The target was an Imm8 family immunity protein from Burkholderiales.

Target sequence: MKAAVKNITSDIFYLKTYCPDNLRNFSISLRVQIGLDCTLGADDFEIFICTPEWLIDNIYNPYWGRGLLLIREYKLQEVYKNIHELVDGIEGESWQEISTKLSKFFLWEFDDYKYKRCSYVLSKV

Starting minibinder: MKLNLSEAKIRRIASEAPRGEPLAQQYLRRVYYAFRRRNGRPPTNAETRALQKLFDKALRERFRQ

In silico complex, binder last:
């Protein structure tokens, strides 16, 4: 079984027109939908893209670096190429095995909480 | 730029964030959704960059100690 990227998006930017104000000092979180190459299903993974200059300004405690892709400056096509190359090299005998390998590079624990599936409806504020 | 979301709200969201990156940066999403709820539309990319700058400033002020 082989992994394949189904889509790459941002939850908060429209990537088609996004450009950071400073190409050498930025960060953006990407949602990467990954599934089996032979099926339509996908799970959501997240990867944080940033530059070393951004890290210097924003790291306050030791950080072990999982879920980061560091680049010297903003080049979205280079980010896409690197994500596709990583994912295309991942194989396994089950989705559980493949997703375990993917978790070495991406974050699932984004835990964003689909915990409020219909948050507007469930908001009792 | 005028954002129609108070800096106090952004600081409150930043105060709830964990101290580890990217975990703290995950809370920028809460700023985005607060903007949507208040304004009835998503922010533009320019508005989101402005929100990100204010959020990052709030994190820096919180964490500089």
């Amino acid at each position: 079984m082989k992994a394949a990227v189904k889509n790459i998006t941002s939850d908060i930017f429209y990537l088609k027109t996004y450009c950071p104000d400073n190409l050498r000092n930025f960060s953006i979180s990407l949602r990467v939908q990954i599934g089996l190459d032979c099926t339509l299903g996908a799970d959501d993974f997240e990867i944080f893209i940033c530059t070393p200059e951004w890290l210097i300004d924003n790291i306050y405690n030791p950080y072990w670096g999982r879920g980061l892709l560091l680049i010297r400056e903003y080049k979205l096509q280079e980010v896409y190429k690197n994500i596709h190359e990583l994912v295309d090299g991942i194989e396994g005998e089950s989705w559980q095995e493949i997703s375990t390998k993917l978790s070495k590079f991406f974050l699932w624990e984004f835990d964003d909480y689909k915990y409020k599936r219909c948050s507007y409806v469930l908001s009792k504020v | 730029m005028k954002l129609n979301l108070s800096e106090a709200k952004i600081r409150r969201i930043a105060s709830e964030a964990p101290r580890g990156e990217p975990l703290a940066q995950q809370y920028l999403r809460r700023v985005y959704y607060a903007f949507r709820r208040r304004n009835g539309r998503p922010p533009t990319n320019a508005e989101t960059r402005a929100l990100q700058k204010l959020f990052d400033k709030a994190l820096r002020e919180r964490f500089r100690q």

All structures and binding effects here are computed estimates, and it would take experiments to confirm them.

Round 1 combined R30Y and Y32M, giving a large predicted loss in binding. Both positions sat in the binder's helix 2, where Y32 rested against target I12 and R30 had no consistent partner. The variant could not be placed reliably on the target, and this round alone could not divide the blame between the swaps.

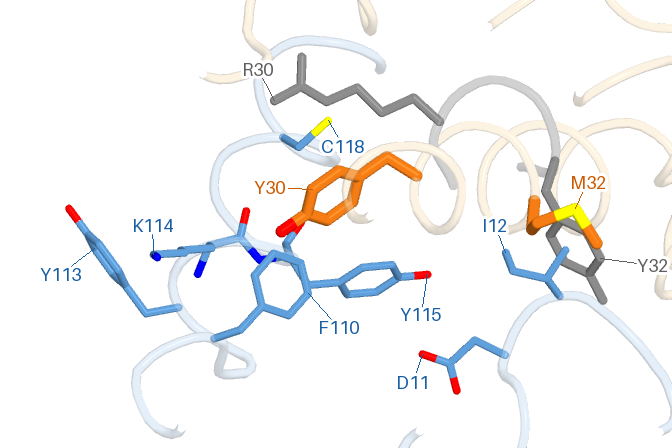
R30Y and Y32M near target I12, F110 and Y115, with old side chains in gray, new ones in orange and target residues in blue. Throughout, dashed lines are the polar contacts of just the one model drawn; a bond that most other predictions lack is treated as absent in the text.

Round 2 paired L59F with F63M in helix 3 and was predicted to impair binding severely. Binder F63 had leaned on target Y60, while L59 made no lasting contact. No dependable binding geometry emerged afterward. Losing the aromatic pairing could have mattered, but so could the added bulk at position 59.

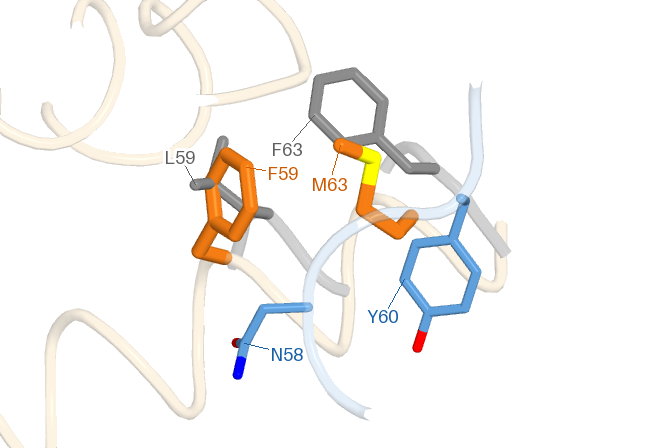
L59F and F63M, shown with target N58 and Y60.

With L28W in round 3, the design was expected to be a much weaker binder. This helix 2 leucine had made a hydrophobic contact with I12 in a target loop. The variant's placement was uncertain, but a reasonable guess is that tryptophan's broad, rigid ring system did not fit where leucine had.

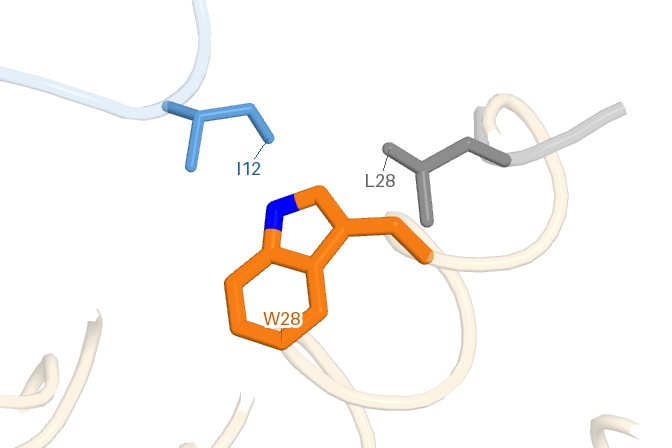
L28W beside target I12.

Round 4 tried Y32L alone, and the predicted loss was again large. The binder's tyrosine had also covered target I12, and with leucine there was no convincing model of the complex. Leucine is a normal partner for isoleucine, so hydrophobicity alone was apparently insufficient. The ring's reach or flat face may have been needed, which would also fit the methionine variant in round 1.

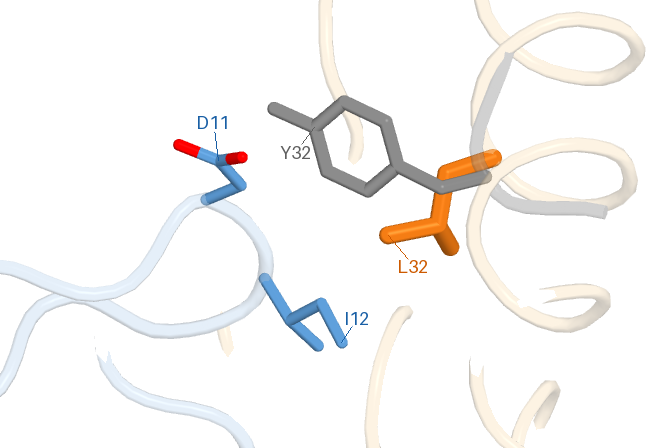
Y32L with target D11 and I12.

Q52S, in round 5, was predicted to impair binding sharply. From helix 3, the glutamine had hydrogen bonded to both the backbone and side chain of S27 on a target strand. The serine variant had no well-defined bound position. Serine can form hydrogen bonds too, but it was probably too short to span this gap.

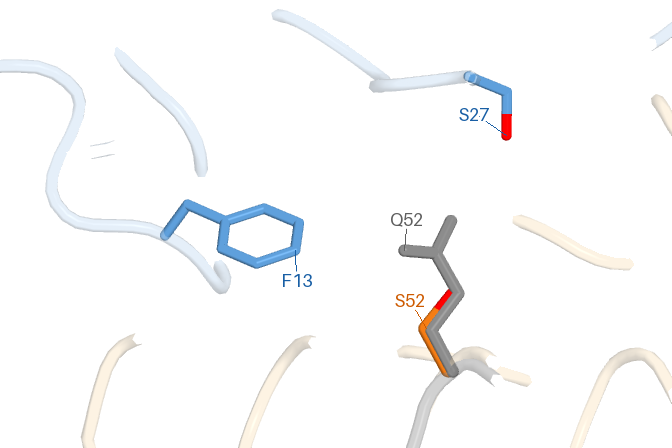
Q52S near target F13 and S27, with the variant laid onto the earlier design's pose.

Round 6 tested R30Y by itself and produced a large predicted loss. This swap therefore did not need Y32M to do damage. The contacts did not explain why, since binder R30 had no stable target partner and the tyrosine variant could not be positioned with confidence.

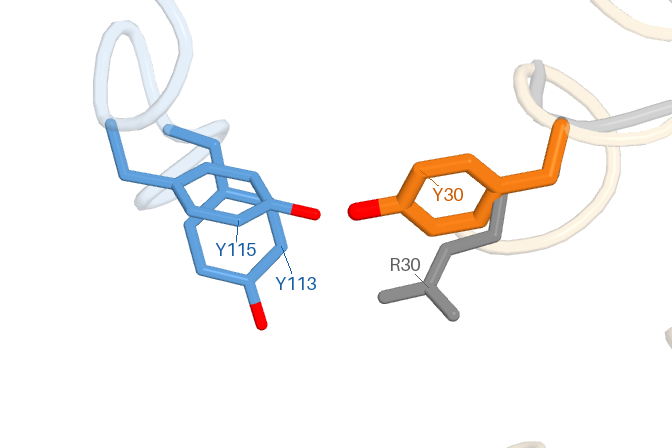
R30Y near target Y113 and Y115, with the variant superimposed on the earlier pose.

In round 7, L28V plus F63W was expected to make a far weaker binder. The original side chains had touched target I12 and Y60, respectively, and the new arrangement was unresolved. Valine is shorter than leucine and less comfortable in a helix, while tryptophan is bulkier than phenylalanine, so either could have contributed. The starting design remained the baseline.

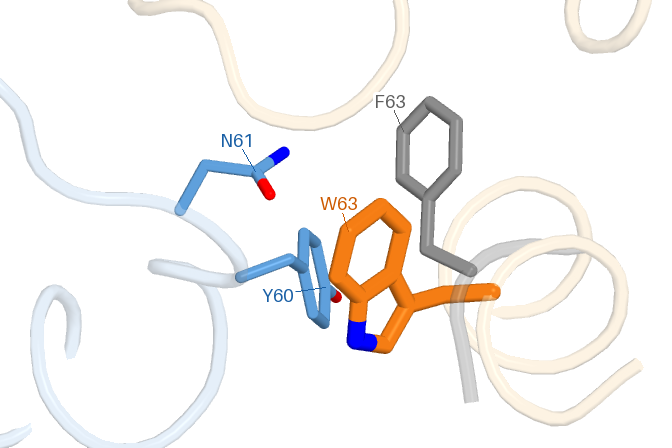
F63W near target Y60 and N61, with the variant overlaid on the earlier pose.

Round 8 introduced Q26R, which was predicted to improve binding. In helix 2, the glutamine had simply rested on target F110. Arginine kept that contact, reached target F48 and L107, formed a salt bridge with E46 and hydrogen bonded to the backbone of W108. It likely suited this mixed surface because its long stem can lie along hydrophobic groups while its charged tip meets an acid.

The binder also shifted. Its L23 and Y27 picked up target F48 and F110, respectively, and its Q25 bonded to the backbone of target N58. Meanwhile, binder E21 left target I59, and binder Q52 lost its bond to the side chain of target S27. Q26R was carried forward in the baseline.

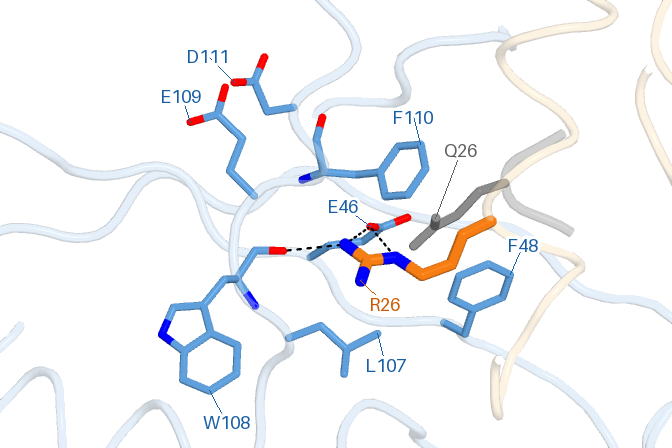
Q26R among target E46, F48, L107, W108 and F110.

Round 9 added R29Y and R37H, with a steep predicted loss. In helix 2, R29 had formed salt bridges with target D11 and E46 and lain against F110 and D112, whereas binder R37 only grazed target S119. The variant yielded no trustworthy complex. Removing a positive charge from that acidic patch seemed the likelier cause, though the swaps were not tested separately.

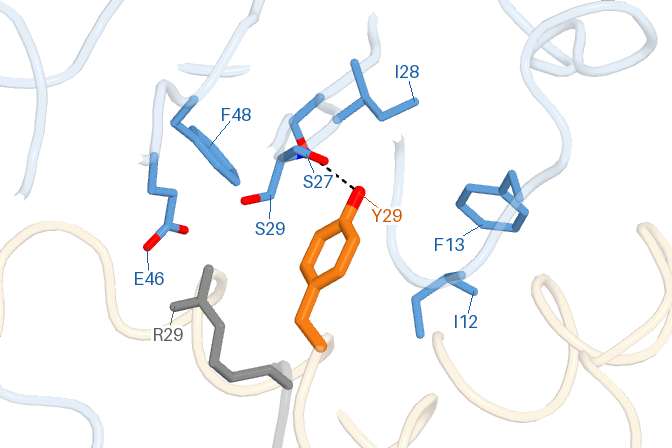
R29Y with target I12, F13, E46 and F48.

R30K in round 10 left predicted binding about the same. In this baseline, binder R30 lay against target D112 and Y115 and formed a salt bridge with D112. Lysine held no persistent contact, which suggested that those particular interactions were dispensable, at least with another long, positive side chain in place. The baseline kept arginine.

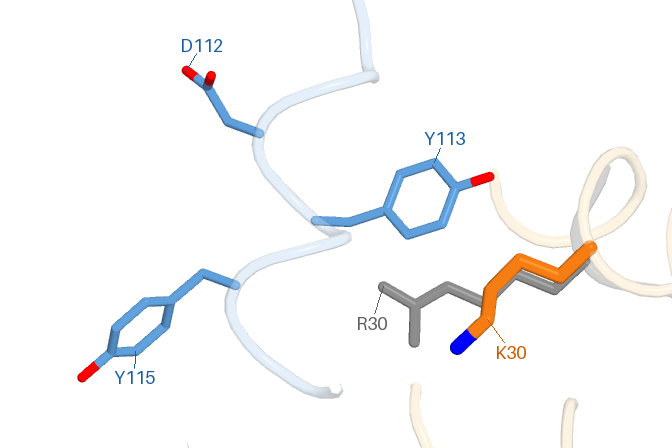
R30K alongside target D112, Y113 and Y115.

Round 11 took F63W on its own, and the result was expected to be a weaker binder. Tryptophan still met target Y60, but the binder moved, losing the contact of its L23 with target F48 and the bond from its Q25 to the backbone of target N58. Accommodating a larger ring on helix 3 may have pulled helix 2 out of place. Phenylalanine stayed.

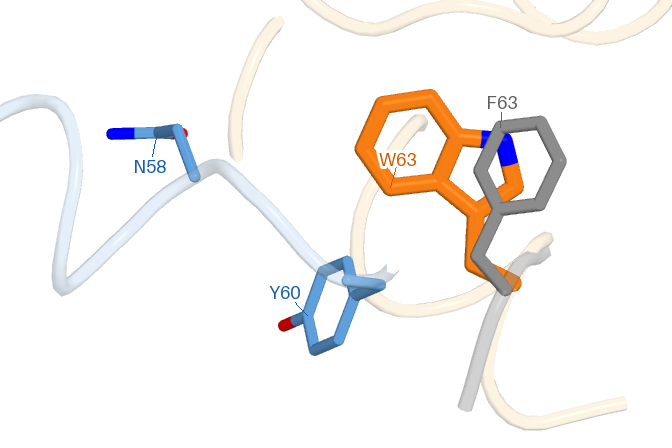
F63W next to target N58 and Y60.

For round 12, R60I and Q65A together brought a large predicted loss. Binder R60 had lain against target Y60 from helix 3, while the terminal Q65 had no regular partner. Isoleucine may have lacked the reach to replace arginine along that ring, but with paired swaps and no reliable bound structure, that remained a guess.

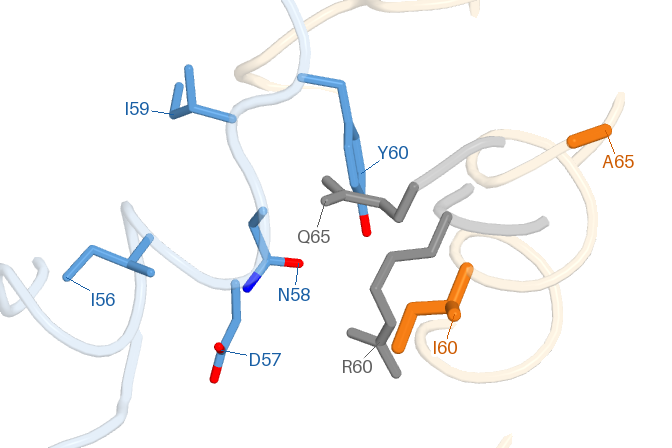
R60I and Q65A with the target stretch from I56 to Y60.

Round 13 made the swap R49L and gave a predicted gain. This helix 3 arginine had looked well connected, touching target F13, Y18 and P20, bonding to the backbone of C19 and forming a salt bridge with D21. Leucine retained only F13. Elsewhere, binder Q52 regained its bond to the target S27 side chain, while binder R26, Y27 and R30 lost their respective links to target W108, F110 and D112 (the salt bridge, in the case of R30).

The contacts alone did not account for the gain. Possibly leucine covered F13 without the cost of ordering and partly dehydrating a flexible, charged side chain, or it let Q52 sit better. R49L joined Q26R in the baseline.

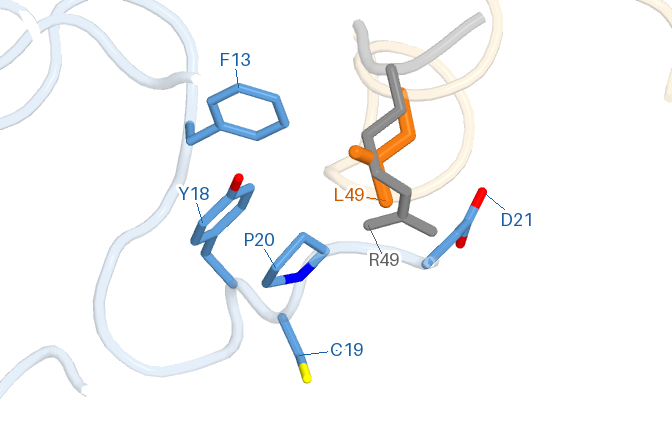
R49L facing target F13, Y18, C19, P20 and D21.

In round 14, R30V was predicted to impair binding greatly. Binder R30 had by then been pairing with target D111, whereas valine only brushed target L122 in a shifted complex. With lysine tolerated and both tyrosine and valine costly, the position seemed to prefer a flexible, positive residue over any one contact, perhaps because the nearby target loop is acidic.

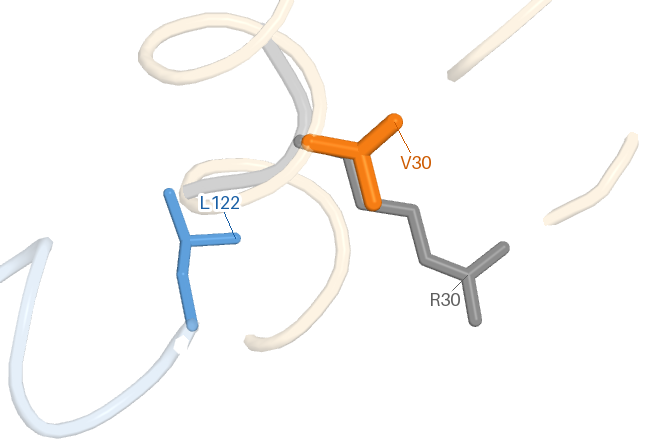
R30V near target L122, with the old binder laid onto the new pose.

Round 15 combined G20P and E21I, and this design was expected to be a stronger binder. Neither old residue, at the junction of a loop and helix 2, had engaged the target consistently in the baseline. Proline now sat against target Y63, and isoleucine nestled among target F48, W54 and I59. Binder R19 gained a hydrogen bond to target N61, and binder P22 and R60 reached target L68 and N58, respectively, although binder R26 lost touch with target L107.

Isoleucine plausibly matched that hydrophobic patch better than a charged glutamate, and proline may have stiffened the entry to the helix. Neither swap could be credited separately, and both entered the baseline.

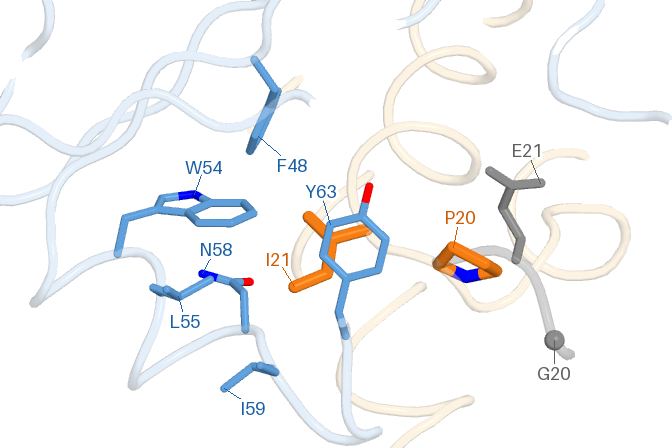
G20P and E21I near target F48, W54, I59 and Y63, with the old binder superimposed on the new pose.

Round 16 tried L49W, for a predicted loss. Tryptophan kept leucine's contact with target F13 and extended to P20 and D21. Like arginine before it, it touched more of this loop yet fared worse than leucine, suggesting that a compact hydrophobic residue fitted best. The baseline kept L49.

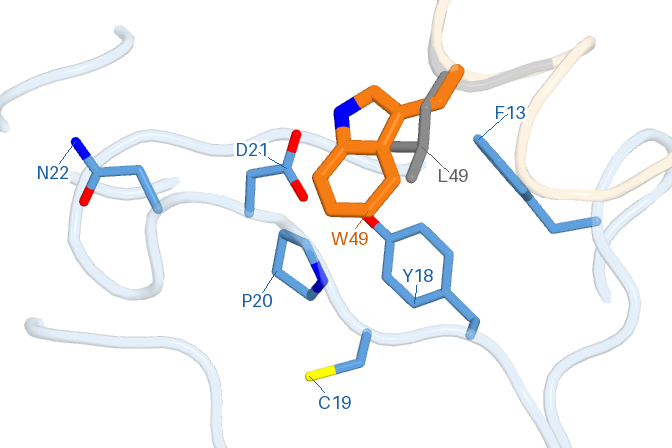
L49W with target F13, Y18, P20 and D21.

The best design overall carried G20P, E21I, Q26R and R49L, and was expected to be a far stronger binder than the start.

Final sequence: MKLNLSEAKIRRIASEAPRPIPLAQRYLRRVYYAFRRRNGRPPTNAETLALQKLFDKALRERFRQ

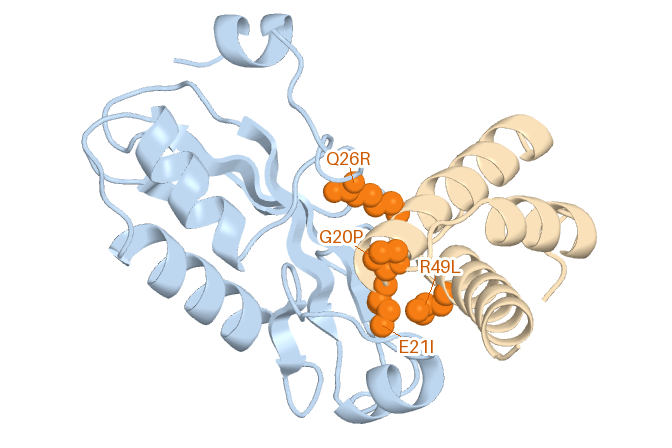
The whole final complex, with the target in pale blue, the binder in pale orange and the side chains that differ from the start as orange spheres.

Around the start of the binder's helix 2, the predictions favored nonpolar side chains: P20, I21 and P22 covered the target surface formed by F48, W54, I59, Y63, L68 and L107. Farther along they favored positive charge, with binder R26 reaching target E46, binder R29 pairing with target D11, and arginine or lysine at position 30. Target I12 was best served by the binder's L28 and aromatic Y32.

On helix 3, the favored residues were a compact L49 against target F13, a Q52 long enough to hydrogen bond with target S27, and R60 and F63 against target Y60. Binder N45 bonded to target Y14 and T17, and binder K53 paired with target D21, though neither position was varied. The evidence for positions 20, 21, 29 and 60 came only from paired swaps.

The predictions argued against tryptophan at binder positions 28, 49 and 63, against shortening Y32 to leucine or Q52 to serine, and against tyrosine or valine at position 30. They favored matching each patch in size and chemistry, even when a larger side chain would have touched more of the target.